Target, a WGR domain-containing protein from a Caldilineaceae bacterium: MNSYHFINHSDGHRAGRTYSVWMQPNLFGKWVVVRVHGGRSRAAVMIVTVVENREAGERLIRQICRMRALHGYDAQASHNLST

Starting nanobody (VHH): QVQLVETGGGSVQAGDSLTLSCAASERLNSNYDIGWYRQVPGKEREPVAALNLLTGLINYADSVEGRFTISRDNAKNTMYLRMSSLKPEDTAVYYCAALDTDPLSPPKLYWGQGTQVTVSS

Predicted complex (target, then binder):
């Protein structure tokens, strides 16, 4: 499964904040996209989105990753990237 | 290897309540979706209730929503299914299930041995 982790290196109060996103199946055969915002000075915030299928989850993750890059997040390590 | 053991099954009358328990052989981390399936003879197993240990999200099958409640005791590595307003249609073998959703590995599904619930009209 694909997982993506980011850290914000931009200037300002968001510097050092982290963002993680991945997708996982559930016992009911649905998929969920899990997003976690974190950082040194704040409790982690989790956002969960149920999606209809694996393809919809992968599409949502790609959109999220593009938006994180535009907001000054740099990718750290990715797990289980597919070509 | 996670082992799951169900208890609490039995025979009851329609309208009664029953609580199933599932003990895990080891503490399950937050990467698990845990829950219950059931199987009527001659049919495939179907999901009944699930609880995600990371997100806290709970799912119920439509046929049991409002009547069944899933819960967990973190300290005891035990999850529960409280079944109320039981109907003859709820008669089945109930299986505890745990889905390891660790994003670093393929998903892995563990099953208990099952416990019989029989509801007489």
């Amino acid at each position: 499964m694909n997982s993506y982790h980011f850290i914000n290196h931009s200037d300002g109060h968001r510097a050092g904040r982290t963002y993680s996103v991945w997708m996982q199946p559930n016992l009911f055969g649905k998929w969920v996209v899990v997003r976690v915002h974190g950082g040194r000075s704040r409790a982690a915030v989790m956002i969960v989105t149920v999606v209809e299928n694996r393809e919809a989850g992968e599409r949502l993750i790609r959109q999220i990753c593009r938006m994180r890059a535009l907001h000054g997040y740099d990718a750290q390590a990715s797990h289980n990237l597919s070509t | 290897q996670v082992q799951l053991v169900e208890t609490g099954g039995g025979s009851v009358q329609a309208g009664d309540s029953l609580t199933l328990s599932c003990a895990a052989s080891e503490r399950l981390n937050s990467n698990y979706d845990i829950g219950w399936y059931r199987q009527v003879p001659g049919k495939e197993r179907e999901p009944v209730a699930a609880l995600n240990l990371l997100t806290g999200l709970i799912n119920y099958a439509d046929s049991v929503e409002g009547r069944f409640t899933i819960s967990r005791d973190n300290a005891k590595n035990t999850m529960y299914l409280r079944m109320s307003s039981l109907k003859p249609e709820d008669t089945a073998v109930y299986y505890c299930a745990a889905l390891d959703t660790d994003p670093l590995s393929p998903p892995k599904l563990y099953w208990g041995q099952g416990t019989q619930v029989t509801v007489s009209s």

The site is a patch of strands and loops. Target Leu27 and Phe28 sit in a loop, cradled by binder Asp33, Tyr37, Pro47, Ala50, Ala97 and Leu99, with Asp33 and Tyr37 hydrogen-bonding to the Leu27 backbone. Nearby, CDR2 and CDR3 reach target strand residues Trp22, Gln24, Met46 and Val48. Numbering is sequential along each chain, with no antibody scheme. All structures and outcomes here are model predictions, and none comes from an experiment.

Round 1 makes I34L and G35L in CDR1. Predicted affinity stands far below that of the parent sequence. Both original residues only graze target Leu27, and the variant cannot be placed reliably. A leucine may not fit where glycine sat, though the two mutations aren't separated.

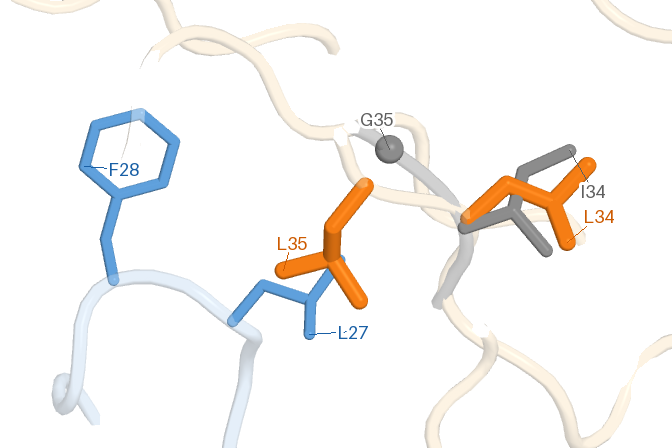
G35L and I34L laid onto the earlier pose near target Leu27 and Phe28, with old side chains gray, new ones orange and target residues blue. Each close-up shows one of several predicted models, with close polar atoms joined by dashes; the text follows the consensus of the predictions, so the two can differ.

Round 2 combines N52L in CDR2 with S105T and L109F in CDR3. As far as predicted binding goes, the set is strongly detrimental. The original residues merely brush target Gln24, Met1 and Leu27, respectively, so their contacts don't explain why the pose becomes uncertain.

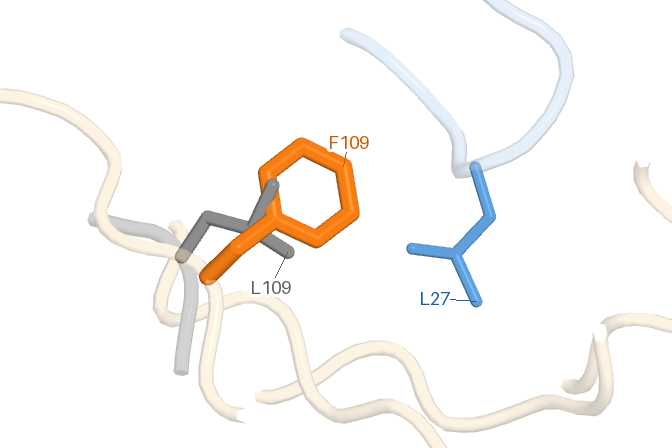
L109F beside target Leu27.

Round 3 applies L54W, P103S and L109F, which heavily disfavor modelled binding. Binder Leu54 rests against target Trp22 and Met46, and Pro103 also leans on Trp22. No dependable pose remains. Tryptophan could crowd this patch, while serine gives up proline's rigidity and nonpolar surface.

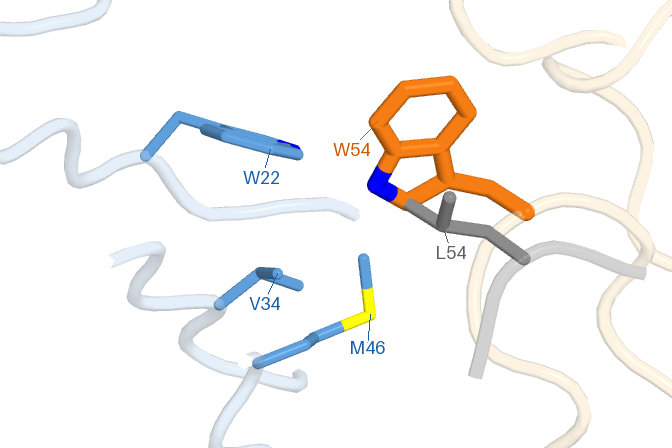
L54W with target Trp22, Val34 and Met46.

In round 4, A50Y, D102F and L104Y are predicted to weaken binding sharply. Binder Ala50 lies against target Leu27 and Phe28, Asp102 skims Met1, and Leu104 contacts His79. The variant's placement is unclear, but I suspect the space at position 50 is too tight for tyrosine.

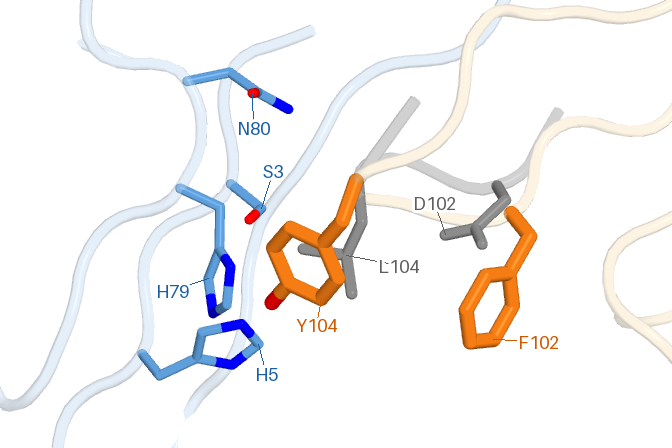
L104Y and D102F laid onto the earlier pose near target Ser3, His5, His79 and Asn80.

For round 5, consider D100S, L104R and S105R, all in CDR3. Predicted affinity is raised, and this becomes the parent sequence. Binder position 104 trades target His79 for Thr83, position 105 still only skims Met1, and position 100 has no lasting contact either way. These contacts explain little, although the loop does become more positively charged.

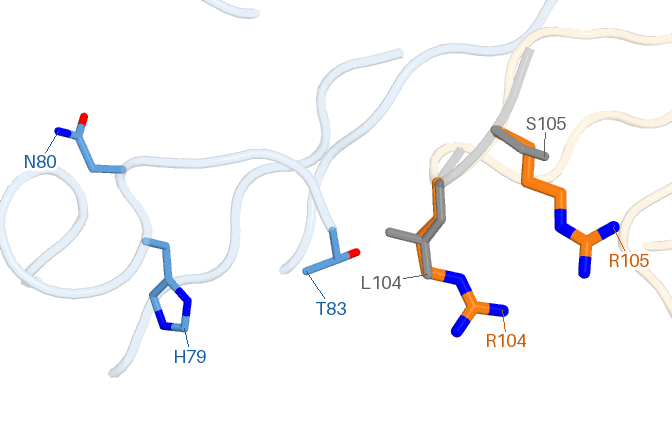
L104R and S105R near target His79, Asn80 and Thr83.

Should round 6's N59T, P103L and P107Y be made, recognition of the target is expected to deteriorate. Binder Thr59 keeps the contact with target Phe28. Leu103 still meets Trp22 but lacks proline's backbone hydrogen bond to Met1, and Tyr107 keeps Pro25 while exchanging Met1 for Trp31. A looser hold on the target's N-terminus may be the cost.

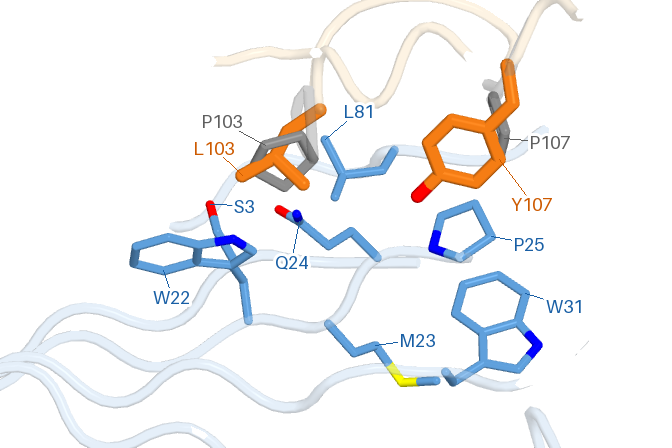
P103L and P107Y with target Trp22, Pro25 and Trp31.

Round 7 brings I34F, T55V and N59R, after which computed affinity stands well below the parent's. Binder Ile34 is marginal to target Leu27, Thr55 lies on Met46 and Val48, and Asn59 meets Phe28. Valine looks reasonable for that nonpolar pair, but with no trustworthy pose I can't assign blame.

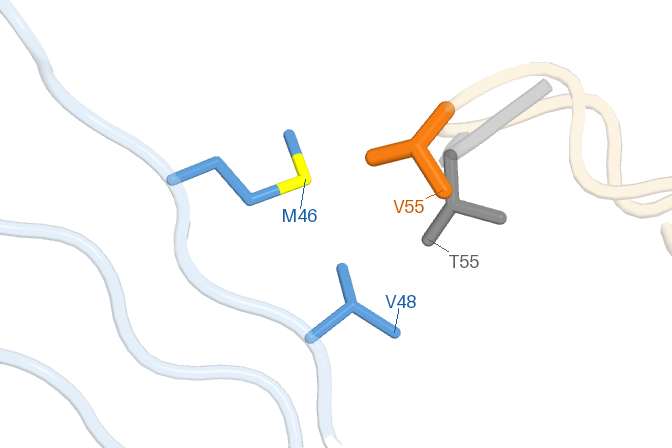
T55V laid onto the earlier pose beside target Met46 and Val48.

Round 8 pairs L54A with P107M. For predicted binding, this is very detrimental, and the binder has no clear placement. Alanine probably cannot cover target Trp22 and Met46 as Leu54 does, and methionine replaces a rigid proline that sits against target Met1 and Pro25.

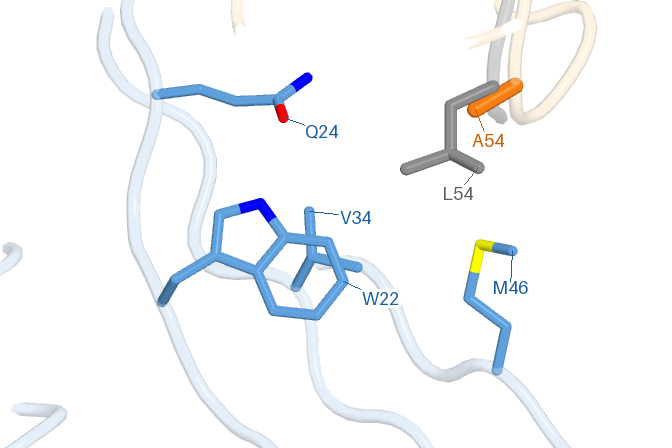
L54A laid onto the earlier pose near target Trp22, Gln24, Val34 and Met46.

Applied in round 9, D33L, L99F and T101I strongly disfavor binding in the model, leaving the pose unresolved. Leucine's side chain cannot reproduce binder Asp33's hydrogen bond to the target Leu27 backbone. The other mutations add bulk where Leu99 lines target Pro25, Asn26 and Leu27 and where Thr101 meets Gln24.

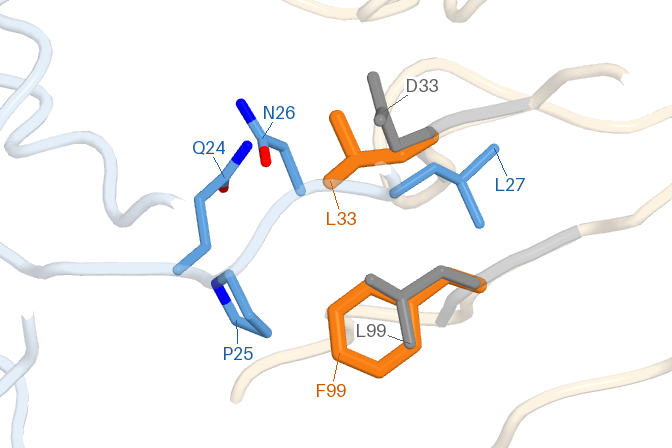
L99F and D33L laid onto the earlier pose along target Gln24 to Leu27.

In round 10, D33N, T101S and R104Q are predicted to weaken binding. The parent residues contact target Asn26 and Leu27, Gln24, and Thr83, respectively, and the variant has no reliable pose. Asparagine can still hydrogen-bond, so Asp33's charge may matter, though the other mutations could equally be responsible.

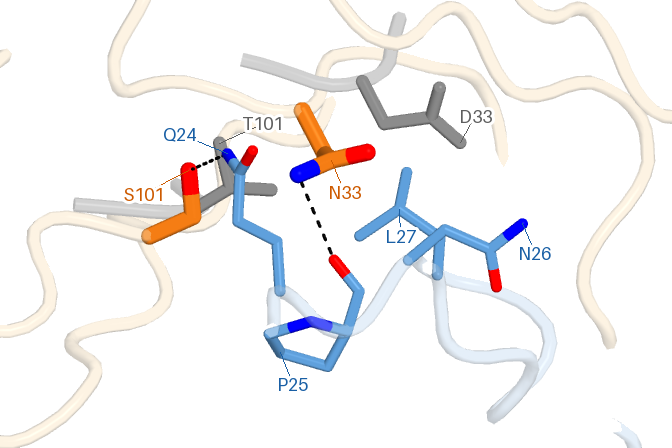
D33N and T101S along target Gln24 to Leu27.

Take D33R and L99V for round 11. Modelled affinity is greatly lowered, and no convincing pose emerges. Arginine puts a long, positive hydrogen-bond donor where binder Asp33 probably accepts a bond from target Leu27. Valine shortens the side chain that lines target Pro25 to Leu27.

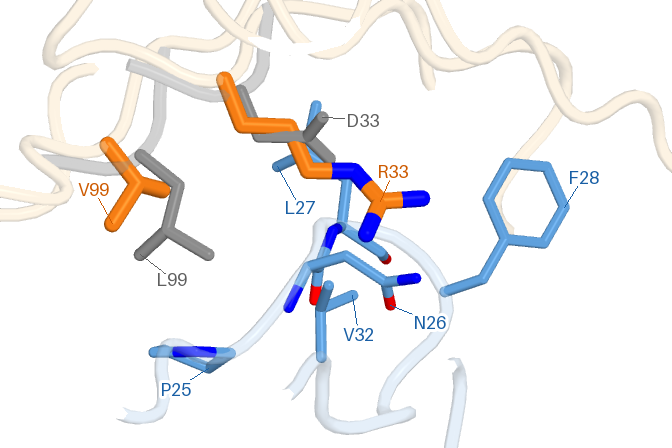
L99V and D33R laid onto the earlier pose near target Pro25, Asn26, Leu27 and Phe28.

With round 12's N59Y, T101F and D102S, recognition is expected to improve, and all three pass into the parent sequence. Binder Tyr59 keeps target Phe28 and adds Lys30 and Val50. Phe101 extends from Gln24 to Asn26, Val34 and Met46, while Ser102 lightly brushes Trp22 and Gln24 as well as Met1.

The pose also shifts. Target Gln24 gains a backbone hydrogen bond from binder Ser100 and a contact with Pro107, while binder Asp33, Leu54 and Leu99 let go of target Asn26, Trp22 and Pro25, respectively. The aromatic rings plausibly compensate by covering more nonpolar surface.

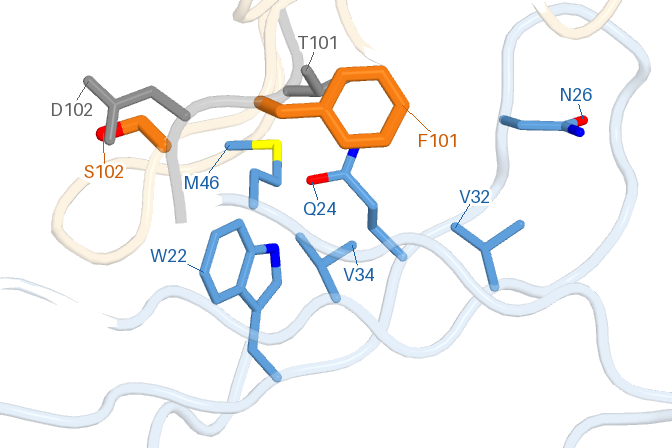
T101F and D102S, with the old binder laid onto the new pose, near target Trp22, Gln24, Val34 and Met46.

Round 13 makes F101T and S102N, and predicted affinity falls below the parent's. Binder Thr101 only grazes target Met1, Gln24 and Pro25, and Asn102 just skims Met1. Some earlier contacts return, but Ser100 and Pro107 lose target Gln24, and Asp33 loses its packing against Leu27. Tyr59 is still present, which suggests that positions 101 and 102 contribute in their own right.

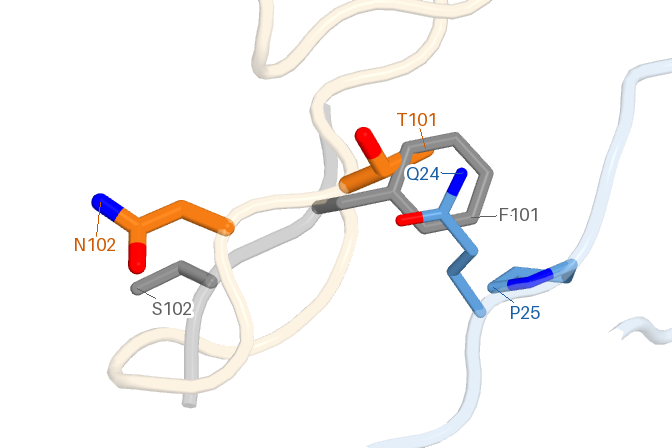
F101T and S102N, with the old binder laid onto the new pose, beside target Gln24 and Pro25.

Round 14 tries N31G in CDR1 and K108P in CDR3. For computed binding the pair is beneficial, so both join the parent sequence. Binder Gly31 gives up most of asparagine's contact with target Met46, and position 108 has no persistent contact before or after. The gains lie elsewhere: Tyr59 hydrogen-bonds to target Asn26, Phe101 reaches Val32, and Ser102 makes a backbone hydrogen bond to Trp22. Perhaps the mutations help the loops settle.

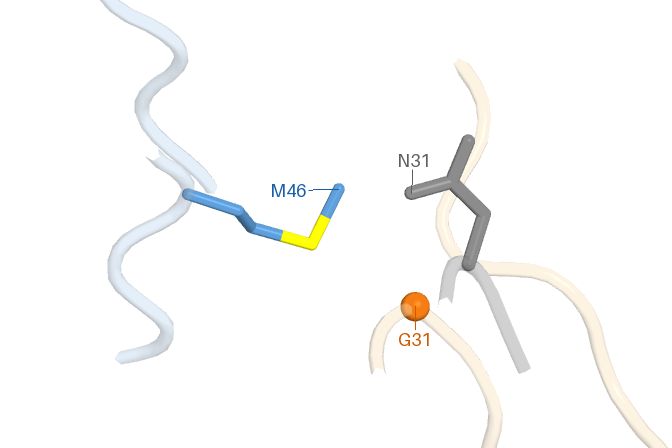
N31G beside target Met46.

Round 15 applies D33W, Y59V and R105F, which markedly disfavor predicted binding and leave the placement in doubt. Each removes a hydrogen-bonding side chain: binder Asp33 bonds to the target Leu27 backbone, Tyr59 to Asn26, and Arg105 to the Met1 backbone. Valine is also probably too short to span target Phe28 and Lys30.

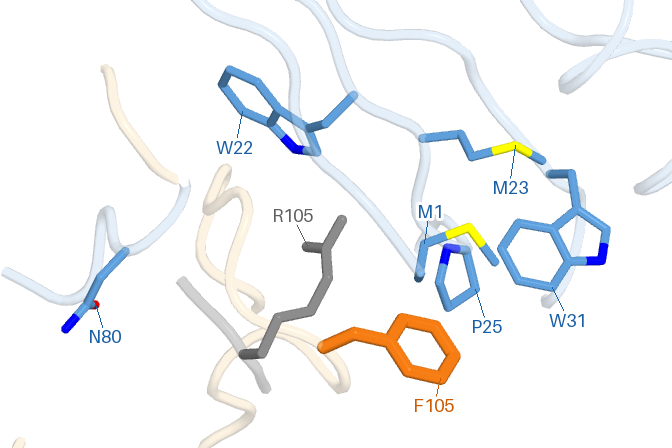
R105F near target Met1, Trp22, Pro25 and Trp31.

In round 16, R104G and P107S are predicted to weaken binding substantially. Binder Ser107 replaces proline's packing against target Gln24 with a hydrogen bond, while Tyr59 loses its bond to Asn26. Neither Arg104 nor Gly104 holds a stable contact here. Adding glycine and removing proline may make CDR3 too flexible.

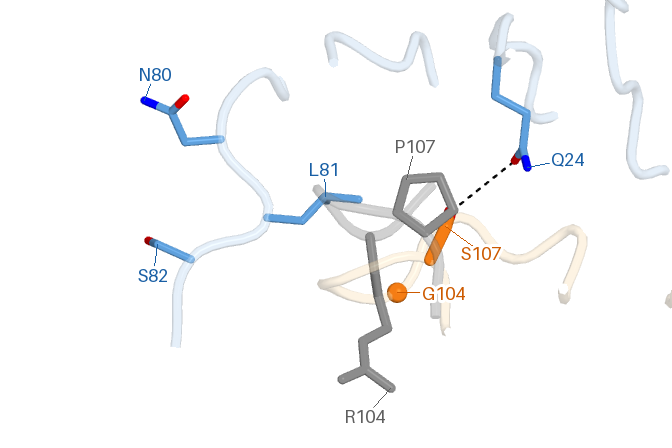
R104G and P107S near target Gln24, Asn80, Leu81 and Ser82.

The best design overall comes from round 14: QVQLVETGGGSVQAGDSLTLSCAASERLNSGYDIGWYRQVPGKEREPVAALNLLTGLIYYADSVEGRFTISRDNAKNTMYLRMSSLKPEDTAVYYCAALSFSPRRPPPLYWGQGTQVTVSS

It carries N31G, N59Y, D100S, T101F, D102S, L104R, S105R and K108P. Its predicted binding is far better than the starting nanobody's, with moderate confidence in the interface.

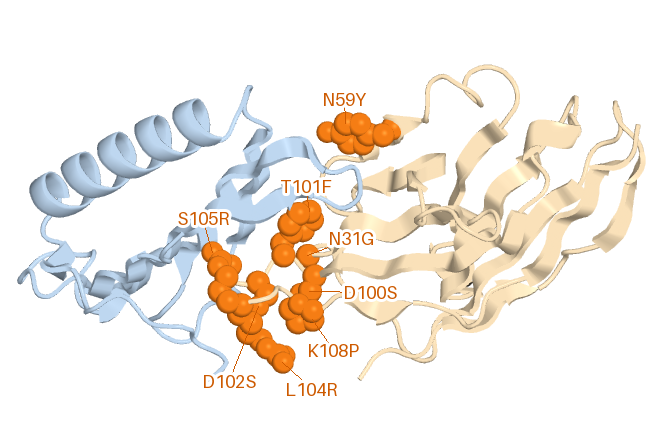
The whole final complex, with the target pale blue, the binder pale orange and side chains that differ from the start as orange spheres.

So what does this target want? Mutations always came in groups, so preferences at single positions are inferences. The predictions favor a snug cradle for target Leu27 and Phe28, with binder Asp33 and Tyr37 bonding to the Leu27 backbone, a small Ala50, and nonpolar Pro47, Ala97 and Leu99 around them. On the strands, they favor phenylalanine at binder position 101 over target Val32, Val34, Met46 and Val48, with a medium-sized leucine at 54 against Met46. Tyrosine at 59 supplies both a ring for target Phe28 and Lys30 and a hydrogen bond to Asn26.

In CDR3, the predictions favor serines at 100 and 102 making backbone bonds to target Gln24 and Trp22, prolines at 103 and 107 resting on those residues, and Arg105 reaching the Met1 backbone. They argue against replacing binder Asp33, resizing Leu54 or Leu99, crowding the cradle, or removing those prolines, since every variant that does so is predicted to bind less well.